Side-chain changes in a minibinder directed at a plant Agenet domain

The target is an Agenet domain-containing protein from the rosids, a large group of flowering plants, and the sequence used here may represent a single domain of it. The site is formed by several strands and their connecting loops. It mixes aromatic and aliphatic side chains with many acidic ones, and an 82-residue minibinder meets it mainly through two helices.

Target sequence: MEEIYVKGDQVEVCSKEDGFLGSHFGATVLKKVPNNGSFYKVKYKNLITDEDEPQPLIEIISADELRPMPPKSLPVMFGLDDKVDAFDNDGWWVGKITGRRGNLYSVYFETTDQVLEYPLSRLRRHLDFVNGDWVSSATRQ

Starting binder sequence: MKLKIDKETFFKIVEKFLERRELQLEEFFEEMKKKGNFTDPEIIIKFLKRQKEEFVKKLSMNAGEDPRYFEDLFDEYLEFIR

This is the structural model for those sequences.
């Protein structure tokens, strides 16, 4: 099997599991699993084991649940209905801008039907990785 | 309208979580068999304890619940399979 990722690559885990959709967790590729599948060992940047001596969490992840770290963008500001990722609970979570109050943006999360507030420093423009290309979900709006 | 995930549904989610991690669990079984005479439930419990933070953080954010609610249910699952 041809390698898509190599040791040291900065990636995000984009779970397809029911109950975990819409999250992106940063990780570093450790190695390809030597089997017929396309699986990689990754070390999470922010998740740890729940043990007496916690360690960085290492998981085996299918390539279809990995993507490269997205390119950094420098948003000047977000507008109403912009699709964003909010950094919370050690990961990025997909939401939509619904307002602004001072230096805080209101973000609506469809999965929970909740609105939470975040400063610009905890937000990034949401990008999808489709067939090797970064695509803005809101470019056509 | 968001409904709280009940215990029955939570247990099913944990079981699916394990199913998706079959390769990693197989690796873990091999490691634990080298270290001692653990029963299969003991090995699964040790594996799940390592994964608890990931599970709770991802699920609680996605469900909009206090992580302590899912931490308690997770511990109930561990006792259930003991």
């Amino acid at each position: 099997m041809e390698e898509i990722y190599v040791k040291g690559d900065q990636v995000e885990v984009c779970s397809k599991e029911d109950g975990f959709l819409g999250s992106h967790f940063g990780a570093t590729v450790l190695k390809k699993v030597p089997n017929n599948g396309s699986f990689y060992k990754v070390k999470y940047k922010n998740l740890i084991t729940d043990e007496d001596e916690p360690q960085p969490l290492i998981e085996i992840i299918s390539a279809d649940e990995l993507r490269p770290m997205p390119p950094k963008s420098l948003p000047v500001m977000f507008g109403l209905d912009d699709k964003v990722d909010a950094f919370d609970n050690d990961g990025w979570w997909v939401g939509k801008i619904t307002g602004r109050r001072g230096n805080l943006y209101s973000v609506y999360f469809e999965t929970t039907d909740q609105v939470l507030e975040y400063p610009l420093s905890r937000l990034r423009r949401h990008l999808d990785f489709v067939n090797g290309d970064w695509v803005s979900s809101a470019t056509r709006q | 309208m968001k409904l709280k995930i009940d215990k029955e549904t939570f247990f099913k989610i944990v079981e699916k979580f394990l199913e998706r991690r079959e390769l990693q669990l197989e690796e873990f079984f091999e490691e634990m068999k080298k270290k001692g005479n653990f029963t299969d439930p003991e090995i699964i419990i040790k594996f799940l304890k390592r994964q608890k933070e990931e599970f709770v953080k991802k699920l609680s954010m996605n469900a909009g619940e206090d992580p302590r609610y899912f931490e308690d249910l997770f511990d109930e699952y561990l006792e259930f399979i003991r």

All structures and binding outcomes described here are computational predictions, not measurements. Each mutant is compared with the parent sequence, meaning the best design up to that point, and every mutation is in the binder.

1. The R21A mutation removes an arginine from helix 1 that forms salt bridges with target E17 and E59. Predicted affinity decreases sharply, and the parent sequence is kept. The mutant cannot be placed on the target with confidence. Alanine has neither the charge nor the reach to link these carboxylates, so the loss of that link is the likely cause.

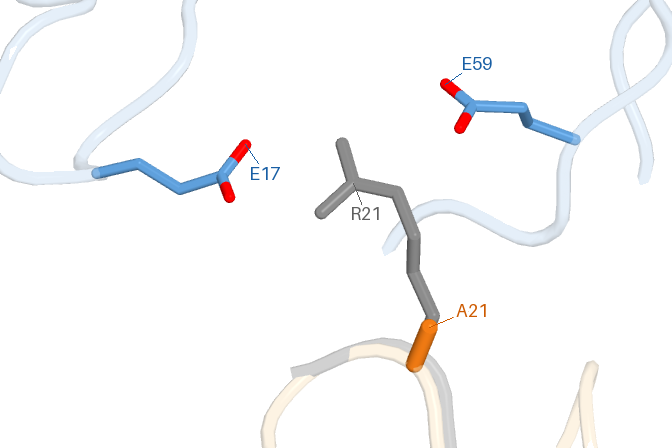
R21A laid onto the parent's pose near target E17 and E59, with the old side chain in gray, the new one in orange and target residues in blue. Dashes in these pictures mark polar contacts in a single prediction; only those that persist from model to model count as bonds in the text.

2. Binder K57, in helix 2, rests against target N89 and pairs with target D90; K57R exchanges it for arginine. The mutant is a much poorer predicted binder and is discarded. No reliable pose emerges, although the positive charge is conserved. Charge alone is evidently insufficient, and the broad, flat guanidinium group may fit badly where a slender lysine lies comfortably.

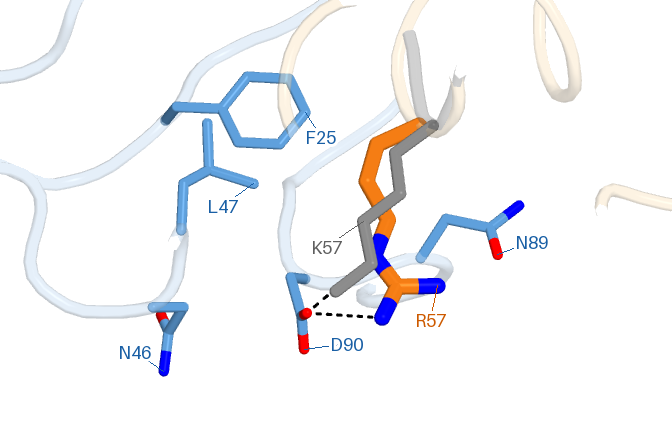
K57R beside target L47, N89 and D90.

3. In helix 1, Q24E replaces a glutamine that hydrogen-bonds to the backbone of target I58 and I60 and packs against target E59 and I60. This change is expected to reduce affinity, so the glutamine stays. Glutamate keeps the packing and the bond to I60, but loses the bond to I58 and brings a negative charge close to E59. An amide can both donate and accept hydrogen bonds, whereas a carboxylate only accepts, which probably makes it a worse partner for this acidic strand.

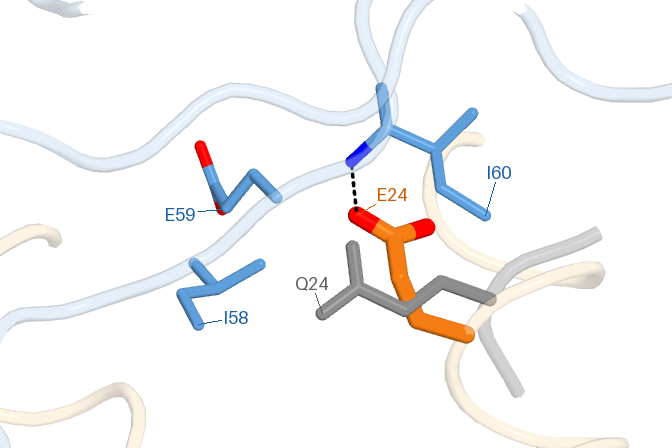
Q24E against target I58, E59 and I60.

4. R21N puts asparagine in place of the arginine that bridges target E17 and E59. Predicted affinity is far lower than that of the parent sequence, which is retained. As with alanine, the binding mode becomes uncertain. A short polar group appears to be no substitute for a long cationic one between these glutamates.

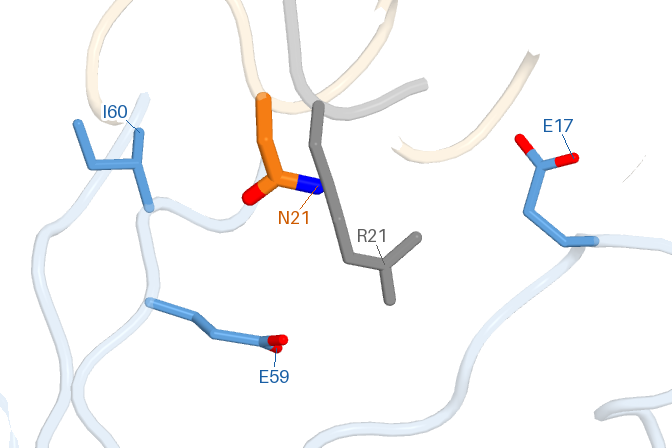
R21N with target E17, E59 and I60.

5. Binder R50, in helix 2, lies against target T49 and E51 and makes a salt bridge with the latter. With R50M, predicted affinity decreases, and the mutation is not adopted. Methionine still touches both residues but cannot form the ion pair. Since the packing survives, the result suggests that a positive charge is useful beside this acidic loop.

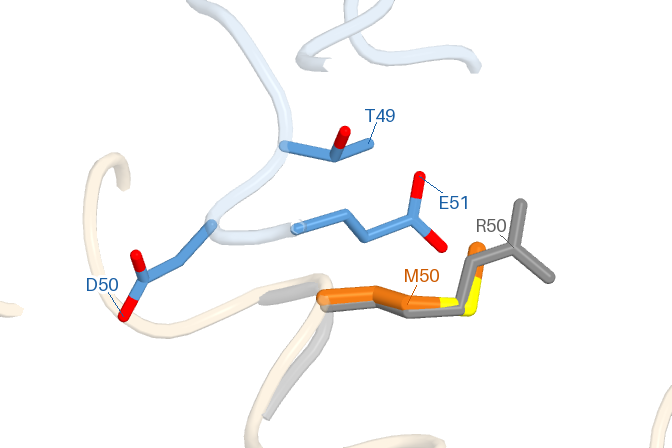
R50M next to target T49, D50 and E51.

6. L59S introduces a small polar residue into helix 2, where leucine packs against the ring of target F20. The mutation is expected to reduce affinity greatly, and the leucine is kept. The complex is no longer modelled with confidence. In the parent sequence, binder F17, F55, K58, L59 and N62 all surround F20, and serine would probably leave a gap in this largely hydrophobic enclosure.

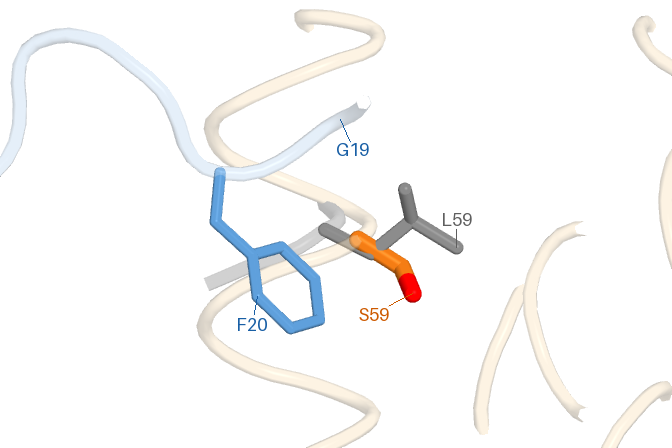
L59S laid onto the parent's pose beside target G19 and F20.

7. L59V replaces the same leucine on target F20 with valine. This mutant is a poorer predicted binder than the parent sequence and is set aside. The penalty is smaller than for serine, though the pose is again unreliable. Valine preserves hydrophobic character but is shorter, and its β-branched shape is less favorable in a helix; either difference could contribute.

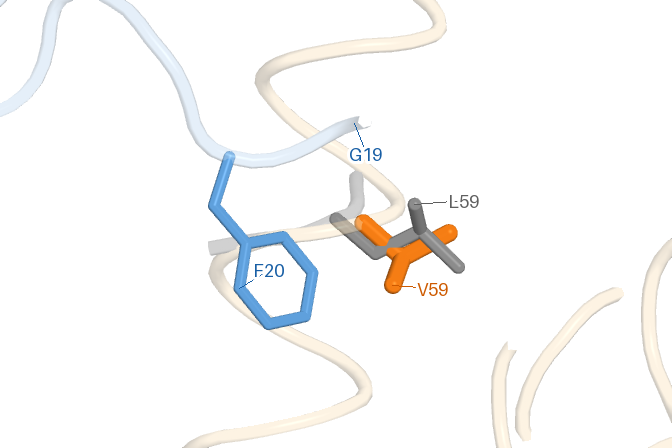
L59V beside target G19 and F20.

8. The K57E mutation reverses the charge of the lysine that contacts target N89 and D90. Predicted affinity decreases steeply, leaving the parent sequence unchanged. There is no dependable structure from which to read new contacts. A carboxylate here would be expected to repel D90, although the arginine mutant indicates that this position is sensitive to more than charge.

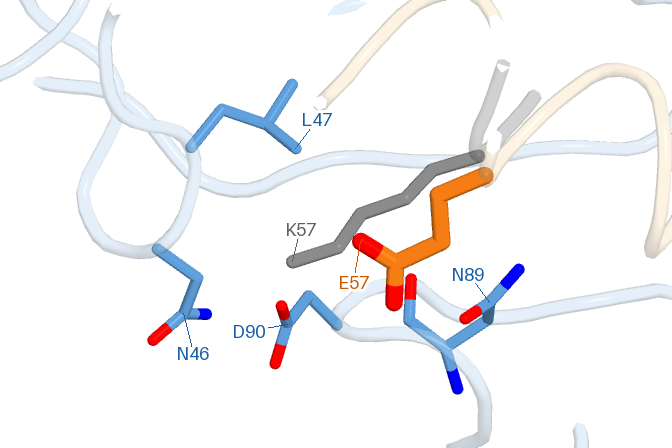
K57E laid onto the parent's pose near target L47, N89 and D90.

9. Binder K58, in helix 2, packs against target F20 and F25 and hydrogen-bonds to target Y44. When K58R is introduced, predicted affinity is lower, so lysine is retained. Arginine reproduces these contacts, but binder M61, a turn further along the helix, loses its contact with target F109. The larger head group may be accommodated among the aromatic rings only at the expense of neighboring packing.

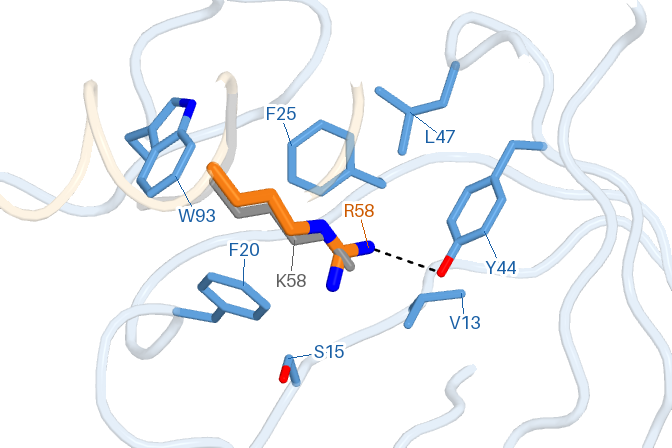
K58R among target F20, F25, Y44 and W93.

10. R50E places glutamate where arginine touches target T49 and pairs with target E51. The result is a far poorer predicted binder, and it is rejected. The model finds no convincing pose. The penalty exceeds that of neutral methionine, as would be expected if an attraction to the loop bearing target D50 and E51 has become a repulsion.

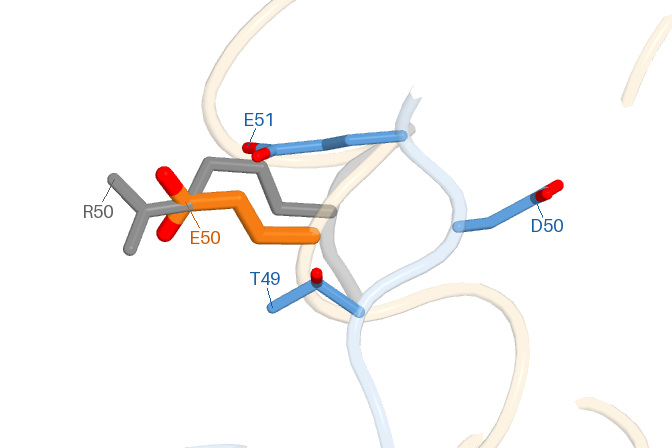
R50E next to target T49, D50 and E51.

11. In helix 1, L23F substitutes an aromatic ring for the leucine that packs against target F39. Predicted affinity decreases by a large margin, and the parent sequence stands. The mutant's position on the target is uncertain. Phenylalanine is hydrophobic like leucine, but its larger, rigid ring may not fit the space beside F39.

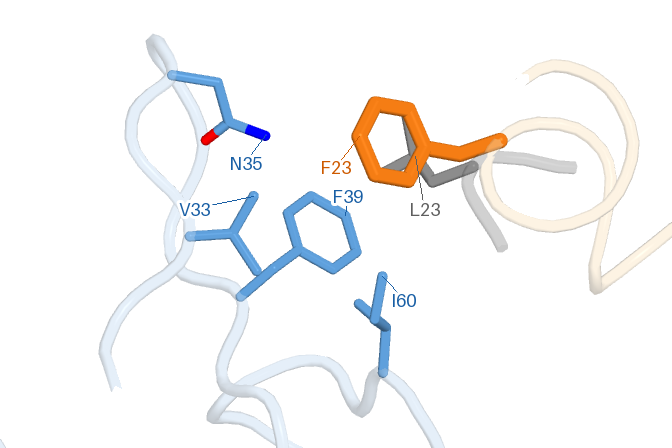
L23F near target V33, F39 and I60.

12. L23Y exchanges the leucine on target F39 for tyrosine. This mutation is expected to reduce affinity and is not carried forward. The ring packs against target V33 and I60 instead of F39, while binder Q24 loses its bond to the backbone of target I58 and binder E27 loses its salt bridge with target K41. Aromatic bulk therefore seems to disturb the seating of helix 1. The contacts do not explain why tyrosine costs less than phenylalanine.

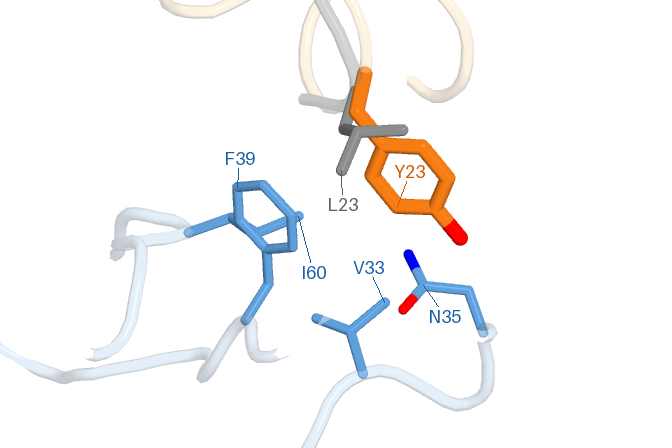
L23Y near target V33, F39 and I60.

13. K57Q puts a neutral amide in place of the lysine beside target N89 and D90. Predicted affinity is much lower, and the lysine remains. Once more, no trustworthy pose is obtained. Positive, negative and neutral replacements all fare badly, which suggests that lysine's particular combination of length, flexibility and charge suits this position.

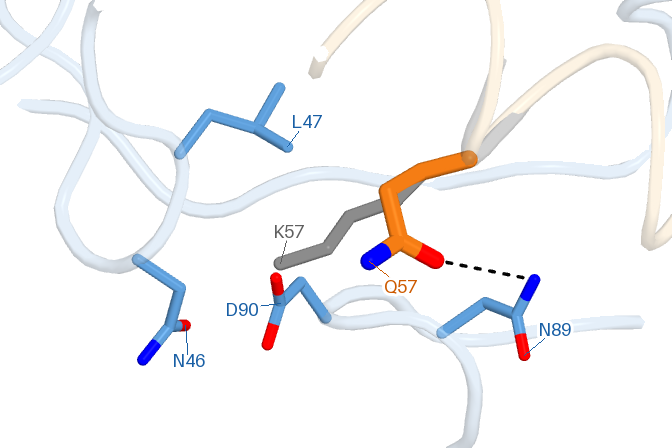
K57Q beside target L47, N89 and D90.

14. Binder A63, in helix 2, makes only a glancing contact with target T112, and A63G removes its methyl group. The mutant is a much poorer predicted binder, so alanine is kept. Its binding mode is poorly defined, and so slight a contact hardly accounts for the loss. Glycine favors helices far less than alanine does, and it may loosen the segment carrying binder M61 and N62.

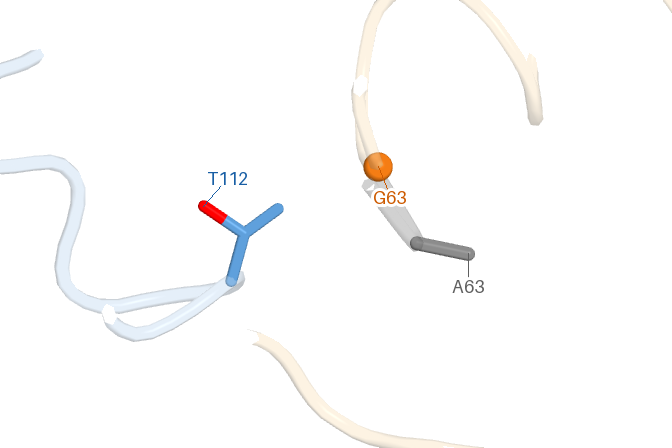
A63G laid onto the parent's pose near target T112.

15. The Q51H mutation replaces a glutamine in helix 2 that hydrogen-bonds to target E59. Predicted affinity increases, and this mutant becomes the parent sequence. Histidine packs against E59 in place of the hydrogen bond. Elsewhere, binder I13 joins the residues around target F20, and binder K57 gains packing against target L47 and D90. The benefit may come from a better fit across the interface as much as from the imidazole contact itself.

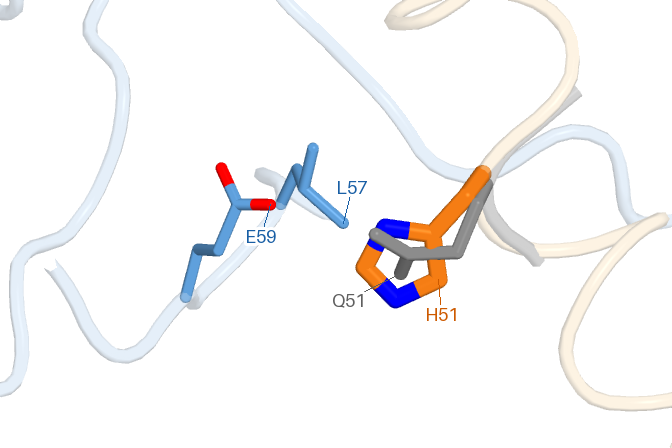
Q51H with target L57 and E59.

16. In the new parent sequence, binder R50 packs against target T49 but is no longer paired with target E51. Changing it to glutamine, R50Q, gives a lower predicted affinity, and the arginine is retained. Glutamine touches both residues and hydrogen-bonds to E51, while binder H51 gains a contact with target L57 and a hydrogen bond to target E59. However, the packing recently gained by binder I13 and K57 disappears. Together with the methionine and glutamate mutants, this suggests that a positive charge helps near the acidic loop even without a direct salt bridge.

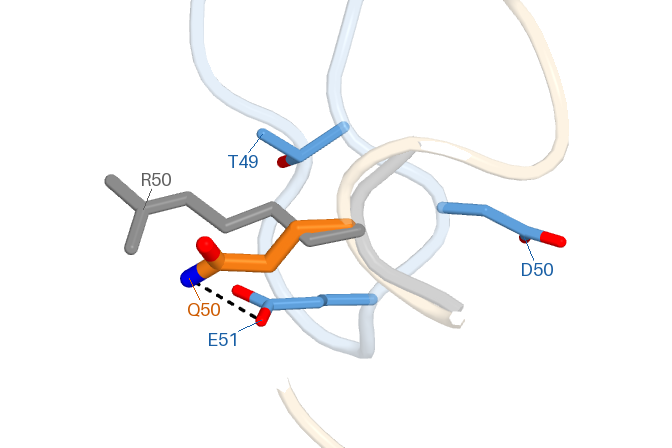
R50Q next to target T49, D50 and E51.

17. E54K reverses the charge of a helix 2 glutamate that hydrogen-bonds to target Y44, packs against target L47 and L57, and lies close to the like charge of target E59. The mutation is expected to reduce affinity substantially and is discarded. Lysine does form a salt bridge with E59 and keeps the leucine contacts, and binder K58 gains a contact with target W93. Yet the bond to Y44 is lost, binder I13 and F17 leave target F20, and binder Q24 loses its bond to the backbone of target I58. The new ion pair apparently cannot repay these losses, perhaps because binder R21 already offers E59 a positive partner.

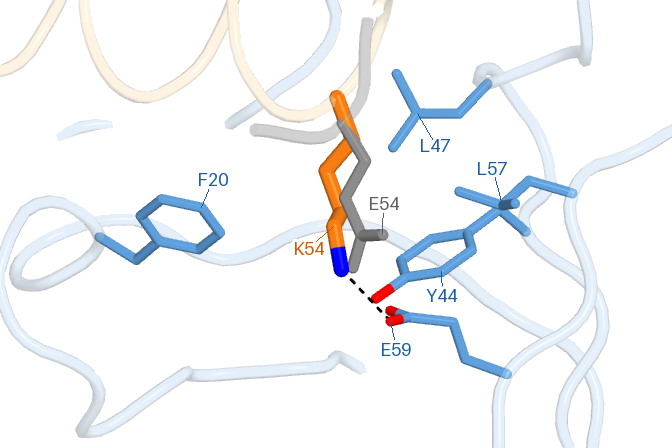
E54K among target Y44, L47, L57 and E59.

18. M61F introduces phenylalanine into helix 2 at a methionine that, in the current parent sequence, only grazes target T112. Predicted affinity decreases, and methionine stays. The ring packs extensively against target D88, N89, W93, F109 and L116, and hydrogen bonds appear between binder H51 and target E59 and, through backbone, between binder K57 and target N89. In exchange, binder I13 loses its packing on target F20, binder K58 its packing on target Y44, and binder Q24 its bond to target I58. Fitting a rigid ring here seems to shift the binder at the expense of contacts elsewhere.

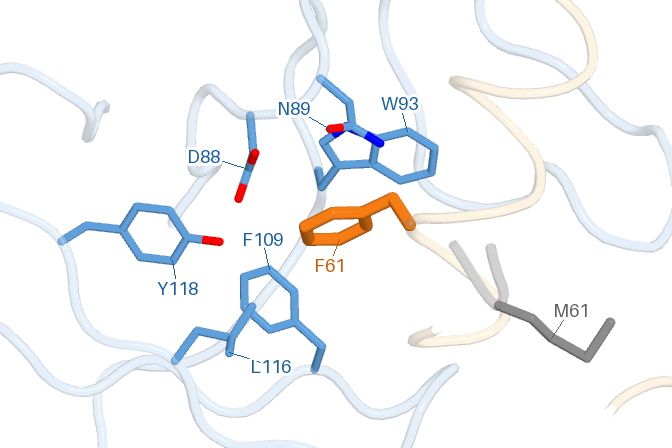
M61F near target D88, N89, W93, F109 and L116, with the parent binder laid onto the mutant's pose.

19. Binder E53, in helix 2, packs against target I48 and hydrogen-bonds to its backbone; E53Y replaces it with tyrosine. The mutant is a better predicted binder and becomes the parent sequence. The ring lies against target L47 and I48, and its hydroxyl hydrogen-bonds to target D90. The backbone bond is given up, as are the packing and salt bridge between binder K57 and D90 and the salt bridge between binder R20 and target E17. Tyrosine probably succeeds by covering hydrophobic surface while offering D90 a neutral donor. The gain also implies that the value of K57 does not rest solely on its salt bridge.

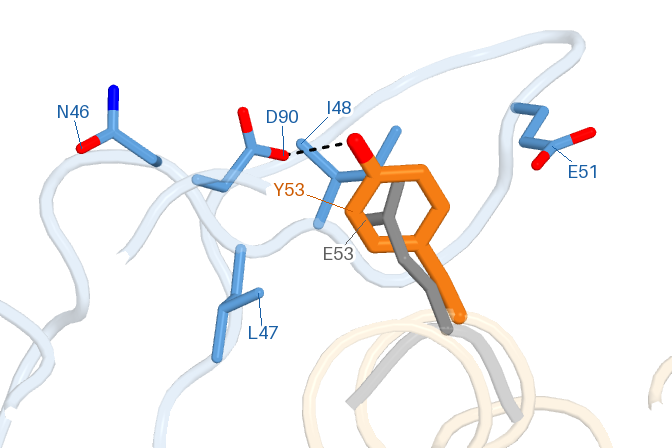
Q51H-bearing parent with the E53Y mutation shown beside target L47, I48 and D90.

The best design overall is Q51H/E53Y. Its predicted affinity is far higher than that of the starting binder, and its interface is modelled with confidence.

Final binder sequence: MKLKIDKETFFKIVEKFLERRELQLEEFFEEMKKKGNFTDPEIIIKFLKRHKYEFVKKLSMNAGEDPRYFEDLFDEYLEFIR

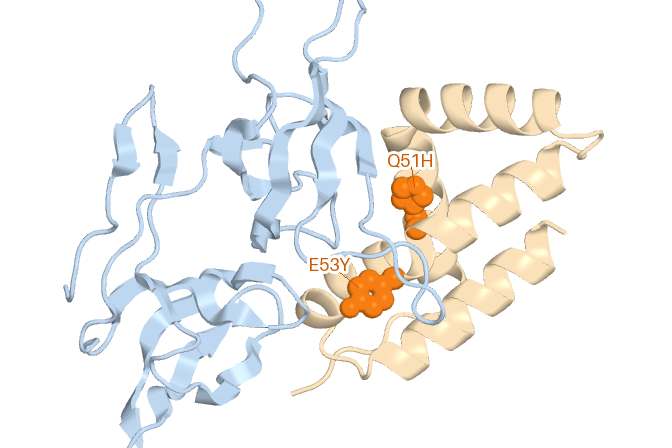
The final complex, with the target in pale blue, the binder in pale orange and the side chains that differ from the start as orange spheres.

The predictions favor a binder that encloses target F20 in hydrophobic side chains. Binder I13, F17, F55 and L59 provide this enclosure, and position 59 prefers leucine to the smaller residues tried. Next to it, lysine at binder position 58 reaches target F20, F25, Y44 and E59, while a flexible methionine at 61 settles against target D88, W93, F109 and L116 in the final model. Binder N62 hydrogen-bonds to the backbone of target G19 and L21, and alanine at 63 probably supports this end of the helix.

Around that core, the predictions favor arginine at binder position 21 to bridge target E17 and E59, a neutral amide at 24 for the backbone of target I60, and leucine at 23 against target F39. In helix 2 they favor arginine at 50 near the acidic loop, histidine at 51 against target E59, tyrosine at 53 between target L47, I48 and D90, and lysine at 57 against target L47 and N89. Glutamate is preferred to lysine at binder position 54 despite the nearby negative charge.

The changes predicted to weaken binding include new acidic residues at binder positions 24, 50 and 57, loss of the positive charge at 21 or 50, aromatic rings at 23 and 61, arginine in place of lysine at 57 or 58, and glycine at 63. In these models, an added salt bridge or a better-filled pocket is not enough when it disturbs the packing around target F20 and the backbone contacts of helix 1.